Changing a nanobody against Pseudomonas PTS sugar transporter subunit IIA

The target is PTS sugar transporter subunit IIA from Pseudomonas, possibly a single domain of it: MLELDASQIQMGGQAADKQAVLAMLGEALAAAGLATADYLAGLQAREAQGSTFLGQGIAIPHGTPQTRDQVLRTGVCLIQFPDGVDWGNGQQVYLAIAIAAQSDEHL

The starting nanobody, numbered sequentially along its chain, is: QVQLVESGGGLVQAGGTLKLSCAASGSISSKLFLAWYRQAPGKQRELVASILVDIFIDYADSVKGRFTISKDNAENTLYLRMNSLKPEDTAVYYCKAILVTPRRIDTYWGQGTQVTVSS

Predicted starting complex, target first:
């Protein structure tokens, strides 16, 4: 179940660029027991295939199918960036939502 | 401040259908997380269905295929359509919303609506 509680959201995040955000999210997913540390490579690979920017200051970084084995439990980690992070193409991200999913049925 | 008010609960026979509504006093179009929870007597509150960032819809295994979560941004209302109801679906149903602003996270809960499914 993709359940969210306010305690799962890190406020006041600061990052220099997209890659720093992905690293922070990979660490948060691992610290929460949702994924292994190796899942960060999945976040990076997926983002390189095409931006996970949703619009309205939100990005949804997630892994590739090849890194699904690194997901320990389905869940999310969220970091809010009050000053924004350049996501490329004139896009600014203020909320990054890292998704660890054991299947593709979450749509 | 956002207030959430559930309605549409009641007594229904097993196999029946109910549609719950959760009316919000403010916009739900930008809500991060919208969800229905339920709590049966003597049990912990459990997540039933959720919408994350208008994209990821999830259901508890016990309700998958029977319940449908949806929302109407124009009416600022979250819905739960419950088909093929069973006695074990008897609970108080609550809606939840999480909003994120640049300065804070706000969590809102409704007061709940009772659903009773008779055998």

All structures and binding effects described here are computed predictions, and none has been measured.

What does I57M do to the starting design? Predicted affinity stays about the same. Neither isoleucine nor methionine at this CDR2 position keeps a steady contact with the target, so exchanging one hydrophobic side chain for another plausibly matters little. The starting design remains the parent, the best design so far and the basis for the next trial.

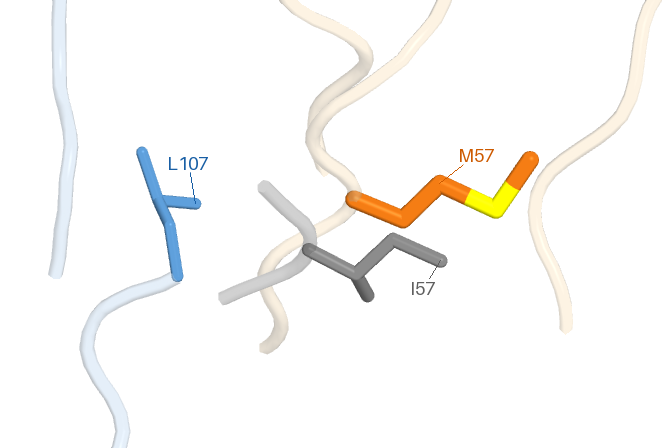
I57M near target Leu107, with the old side chain in gray, the new one in orange and target residues in blue. These views use one predicted model apiece and draw its polar contacts as dashes; a bond that most other predictions lack is treated as absent in the text.

How does L32G+F56P+I98V+R103G compare with the parent? It ranks far worse, and the prediction cannot place it reliably on the target. In the parent, binder Leu32 lies against target Leu4, Leu78 and Leu95, binder Phe56 against Leu2, Ile60, Ile99, His106 and Leu107, and binder Ile98 against Leu4 and Asp5. Binder Arg103 only grazes Met11. Shrinking side chains in all three CDRs may remove too much hydrophobic surface, and glycine and proline can alter loop shape, but no single change can be blamed.

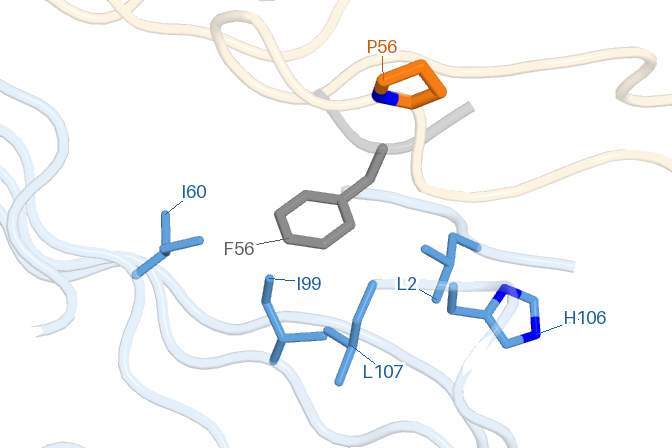
F56P with target Leu2, Ile60, Ile99, His106 and Leu107.

What happens with I55F+F56H+I98T+R103N? Predicted binding is far weaker, again without a dependable binding position. Histidine and threonine put polar groups where binder Phe56 and Ile98 meet largely hydrophobic surface, while phenylalanine adds bulk where binder Ile55 rests on target Leu54. Any of these could contribute, and the parent stays.

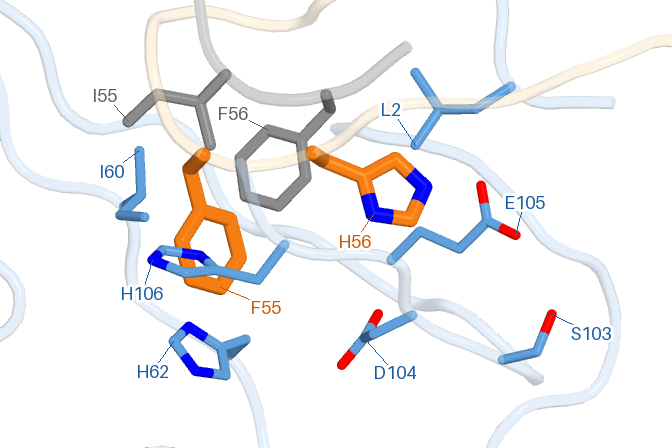
F56H and I55F with target residues including Leu2, Ile60, His62 and His106.

What is the effect of V53G alone? It is expected to hurt. Binder Val53, in CDR2, sits against Leu54 in a target loop, whereas glycine only brushes Leu54 and Ile60. The binder also shifts: its Ile51 and Leu52 pick up contacts, but its Ile55 leaves target Leu54 and its Leu32 leaves Leu78 and Leu95. The valine probably helps seat the loop as well as covering hydrophobic surface, and it is kept.

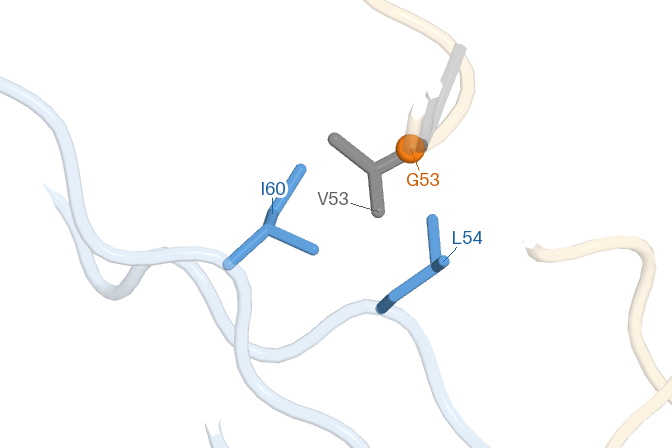
V53G with target Leu54 and Ile60, the old binder laid onto the new pose.

Where does F33E+L52F+V100R+I105D rank? It comes out far behind in the prediction, and its placement is uncertain. In the parent, binder Phe33 covers target Glu3 and Leu4, binder Leu52 meets Val76, and binder Ile105 lies across Ala6, Ile9 and Met11. Binder Val100 lightly touches Ile9. The changes bring charges to hydrophobic surfaces, including a glutamate beside target Glu3, and enlarge the side chain facing Val76. Repulsion, the cost of burying charge and crowding are all possible causes.

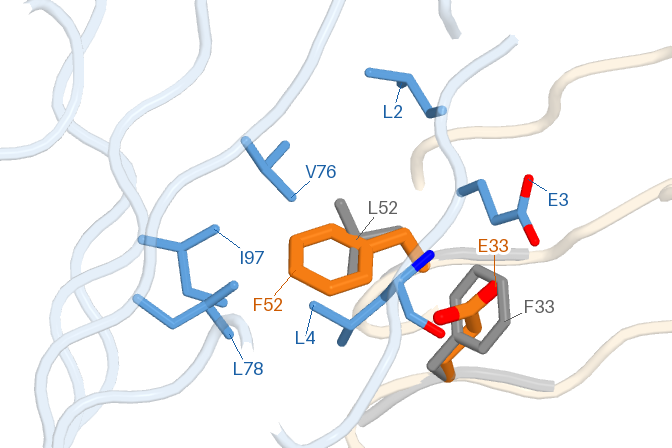
L52F and F33E with target residues including Glu3, Leu4 and Val76, the variant laid onto the parent's pose.

How does F33I+V53G+V100L+R104S fare? Predicted affinity decreases sharply, and no trustworthy complex emerges. The set includes V53G, already unfavorable alone, and takes the binder's aromatic ring away from target Glu3 and Leu4. Binder Val100 and Arg104 have only slight contacts in the parent, with Ile9 and Met11 respectively. How much the other changes add to the cost of the glycine is unresolved.

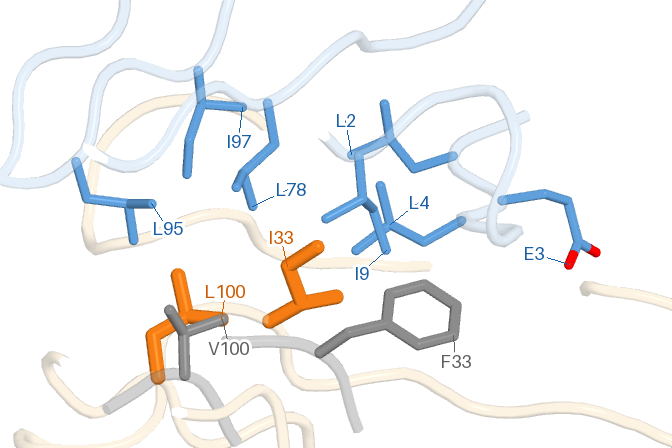
V100L and F33I with target residues including Glu3, Leu4 and Ile9.

What follows from I57F+Y59I+K96Y+T101I? The variant ranks far worse and has no well-defined position on the target. Binder Lys96, in CDR3, donates a hydrogen bond to the backbone of target Leu4 and forms a salt bridge with Asp5. An uncharged, bulky tyrosine cannot reproduce that arrangement. The other three positions make little or no contact, so K96Y is the natural suspect, although the trial does not isolate it.

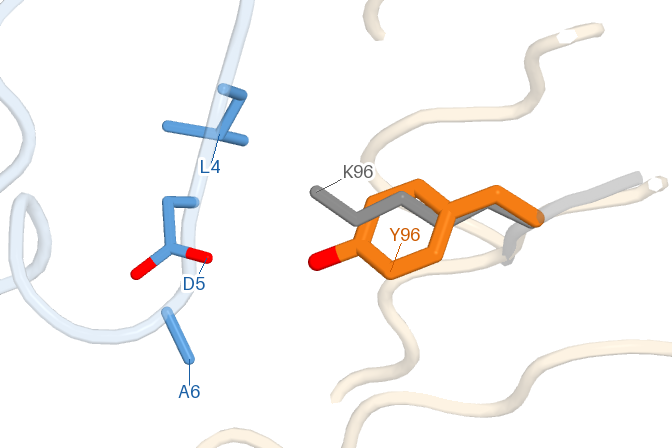
K96Y with target Leu4, Asp5 and Ala6, the variant laid onto the parent's pose.

What does L32V do by itself? Predicted binding is much stronger, and this variant becomes the parent. In CDR1, the leucine presses on target Leu4, Leu78 and Leu95, while the shorter valine only skims Leu4, Leu78 and Ile97. The hydrogen bond from binder Ser50 to the target's Leu2 backbone disappears, as does the salt bridge from binder Lys96 to Asp5. These losses do not explain the gain. One possibility is that leucine is too large here and valine lets the binder settle more comfortably.

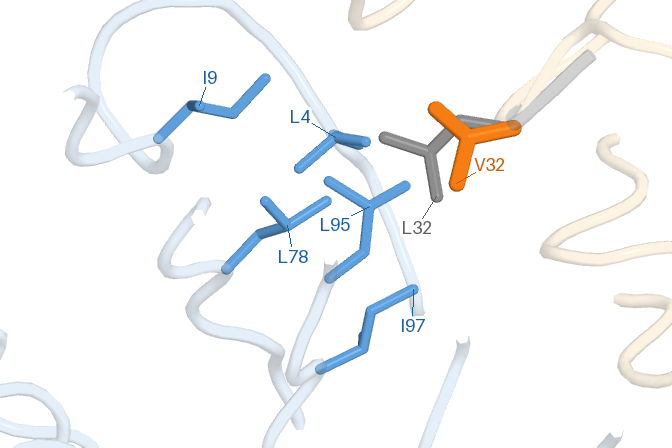
L32V with target Leu4, Ile9, Leu78, Leu95 and Ile97.

How does V53L compare with this new parent? Predicted affinity decreases. The leucine reaches target Ile58 and Ile97 in place of the valine's partner Leu54, and binder Ile105 loses touch with Ala6. Since glycine also ranks worse, the position seems to need a particular shape, perhaps valine's branching close to the backbone. Val53 stays.

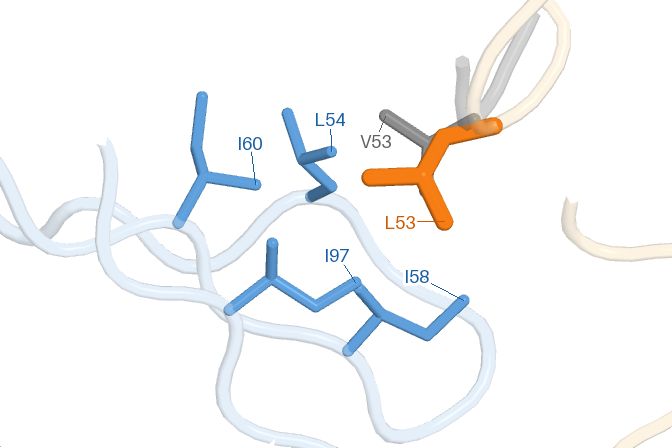
V53L with target Leu54, Ile58, Ile60 and Ile97.

What is the outcome of D58A? It comes out behind in the prediction. Binder Asp58, in CDR2, lies against target Met1 and hydrogen-bonds to the Leu2 backbone and to His106. Alanine makes neither bond and has only faint contact with Leu2 and His106. Binder Ser50 regains its bond to Leu2, apparently without making up the loss.

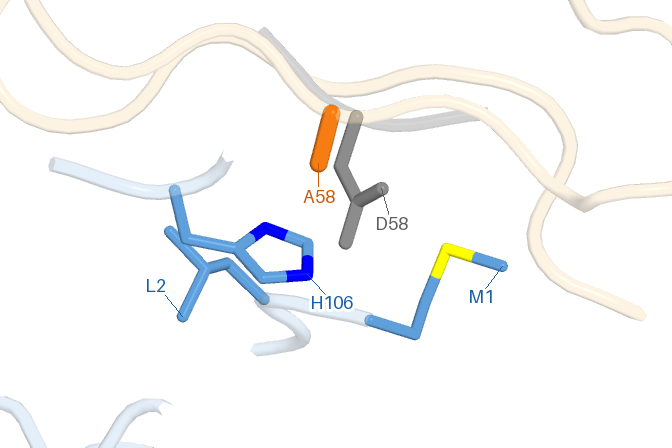
D58A with target Met1, Leu2 and His106.

And what about D58Y? This too ranks worse. Tyrosine lies against target Met1 and Leu2, and the binder's Ser50 bond again returns, but the aspartate's hydrogen bonds are gone. With both a small and a large replacement falling behind, the likely requirement is a short polar side chain that can accept hydrogen bonds. Asp58 is retained.

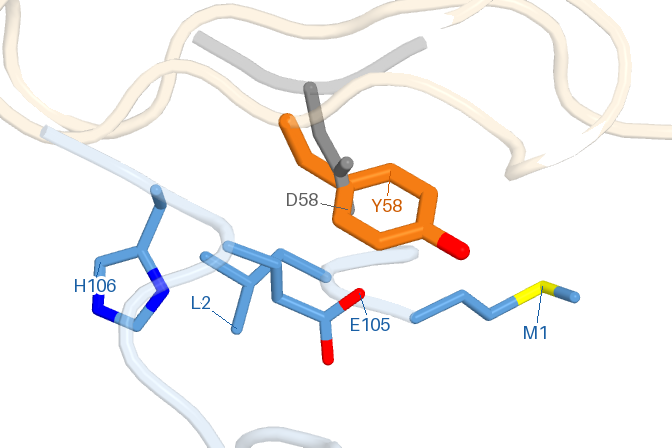
D58Y with target Met1, Leu2, Glu105 and His106.

What does the prediction make of F56L? Predicted affinity increases, and the change is carried forward. The binder's phenylalanine touches target Leu2, Ile60, Ile99 and His106, whereas leucine keeps only Leu2. As at position 32, a smaller side chain does better despite touching less, which suggests that the ring is an awkward fit.

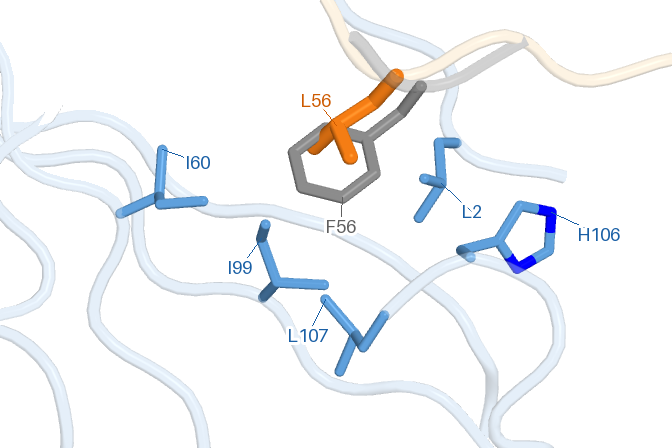
F56L with target Leu2, Ile60, Ile99, His106 and Leu107.

How does I105L rank? It is about level with the parent, which stays. Both isomers at this CDR3 position cover target Ala6, Ile9 and Met11, so this hydrophobic patch appears indifferent to where the side chain branches.

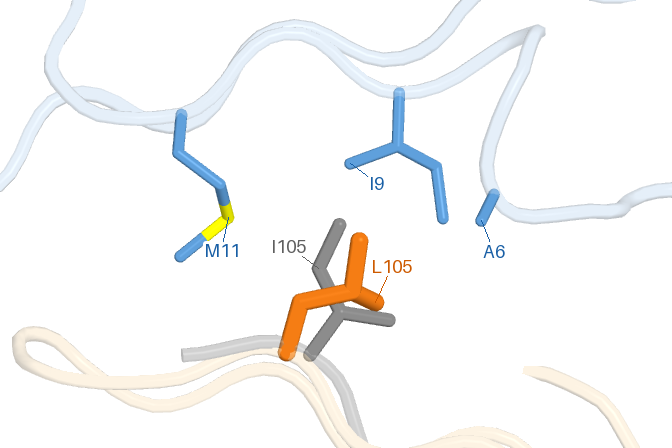
I105L with target Ala6, Ile9 and Met11.

What is the effect of L56A? Predicted binding is essentially unchanged. Alanine only grazes target Leu2 and His106, but binder Leu52 now reaches Ile99 and binder Asp58 settles against Leu2, perhaps compensating. This fits the idea that F56L helps mainly by removing the ring. The parent keeps Leu56.

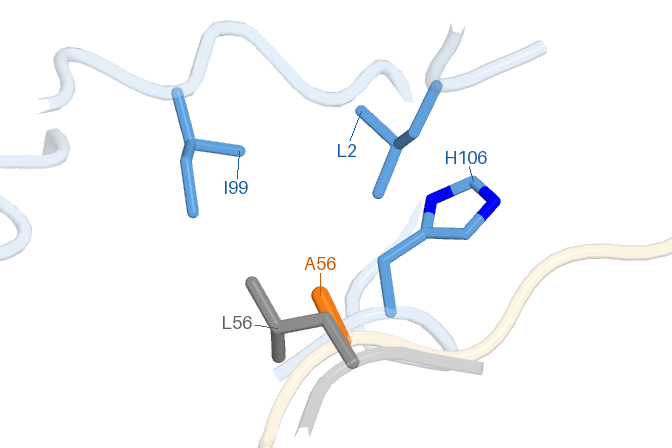
L56A with target Leu2, Ile99 and His106.

Where does K31M+V53I+R103K+I105L land? It comes out ahead in the prediction and becomes the parent. Binder position 31 has no steady contact before or after. Binder Val53 touches target Leu54 and Ile58, while Ile53 touches Ile58 and Ile97. Binder Lys103 lightly meets Gln80 as well as Met11, and Leu105 covers the same patch as before. I105L is neutral alone, and these modest differences do not reveal the source of the gain.

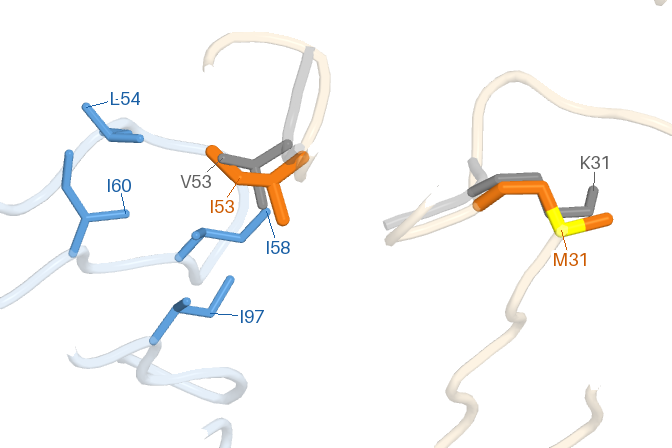
V53I and K31M with target Leu54, Ile58, Ile60 and Ile97.

What happens when I53V restores the valine? The ranking hardly moves, and Ile53 stays. Valine now touches the same target residues, Ile58 and Ile97, so V53I is unlikely to account for the preceding gain. Leucine reaches those residues too yet ranks worse in its own trial, which points to branching near the backbone as the useful feature.

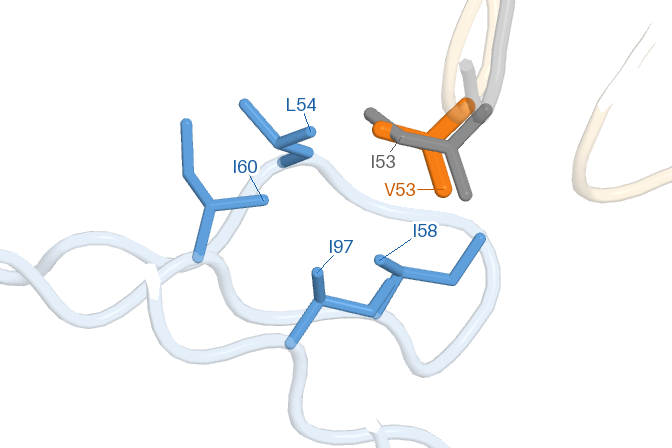
I53V with target Leu54, Ile58, Ile60 and Ile97.

How does F33M+Y59W+K103Q+L105F compare? Predicted binding is far weaker. Binder Met33 keeps target Leu4 but loses Glu3, Gln103 no longer brushes Gln80, and Trp59 grazes Met1 just as tyrosine does. Binder Phe105 still covers Ala6, Ile9 and Met11. Elsewhere, binder Ser50 and Asp58 gain contacts with Leu2, but binder Ile98 leaves Asp5 and Thr101 loses a backbone hydrogen bond to Gln80. CDR3 may be displaced, though the cause cannot be assigned to one change.

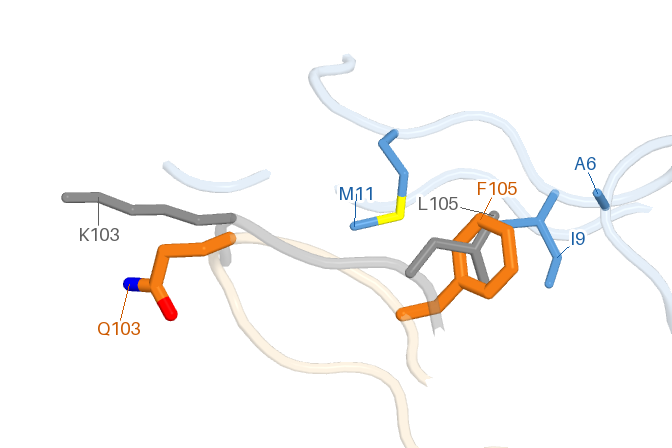
L105F and K103Q with target Ala6, Ile9 and Met11.

The best design overall carries K31M+L32V+V53I+F56L+R103K+I105L and ranks far better than the start, with a confidently predicted interface: QVQLVESGGGLVQAGGTLKLSCAASGSISSMVFLAWYRQAPGKQRELVASILIDILIDYADSVKGRFTISKDNAENTLYLRMNSLKPEDTAVYYCKAILVTPKRLDTYWGQGTQVTVSS

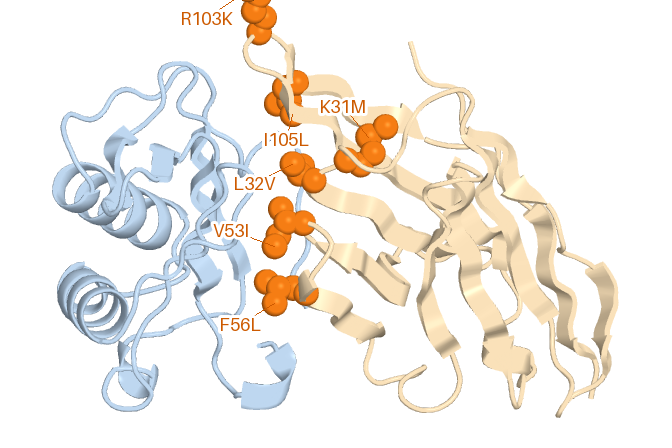
The final complex, with the target in pale blue, the binder in pale orange and side chains that differ from the start as orange spheres.

The predictions favor a binder that grips the target's N-terminal stretch. Binder Phe33 covers Glu3 and Leu4, Tyr37 hydrogen-bonds to Glu3, Leu47 lies on Met1 and Glu3, and Ile98 meets Leu4 and Asp5. Binder Asp58 and Lys96 bond to the backbone of Leu2 and Leu4. Farther out, the binder's backbone at Thr101 and Pro102 bonds to Gln80, and its Lys64 pairs with Glu105. Of these positions, only Asp58 is tested alone, and aspartate is preferred to alanine or tyrosine.

On the target's hydrophobic surfaces, the predictions favor modest aliphatic side chains: valine at binder position 32, valine or isoleucine at 53, leucine or alanine at 56, and leucine or isoleucine at 105. They disfavor leucine at 32, glycine or leucine at 53, and phenylalanine at 56. Combinations that replace Phe33 or Lys96, or put polar groups on hydrophobic patches, also fare poorly, although the individual causes remain uncertain.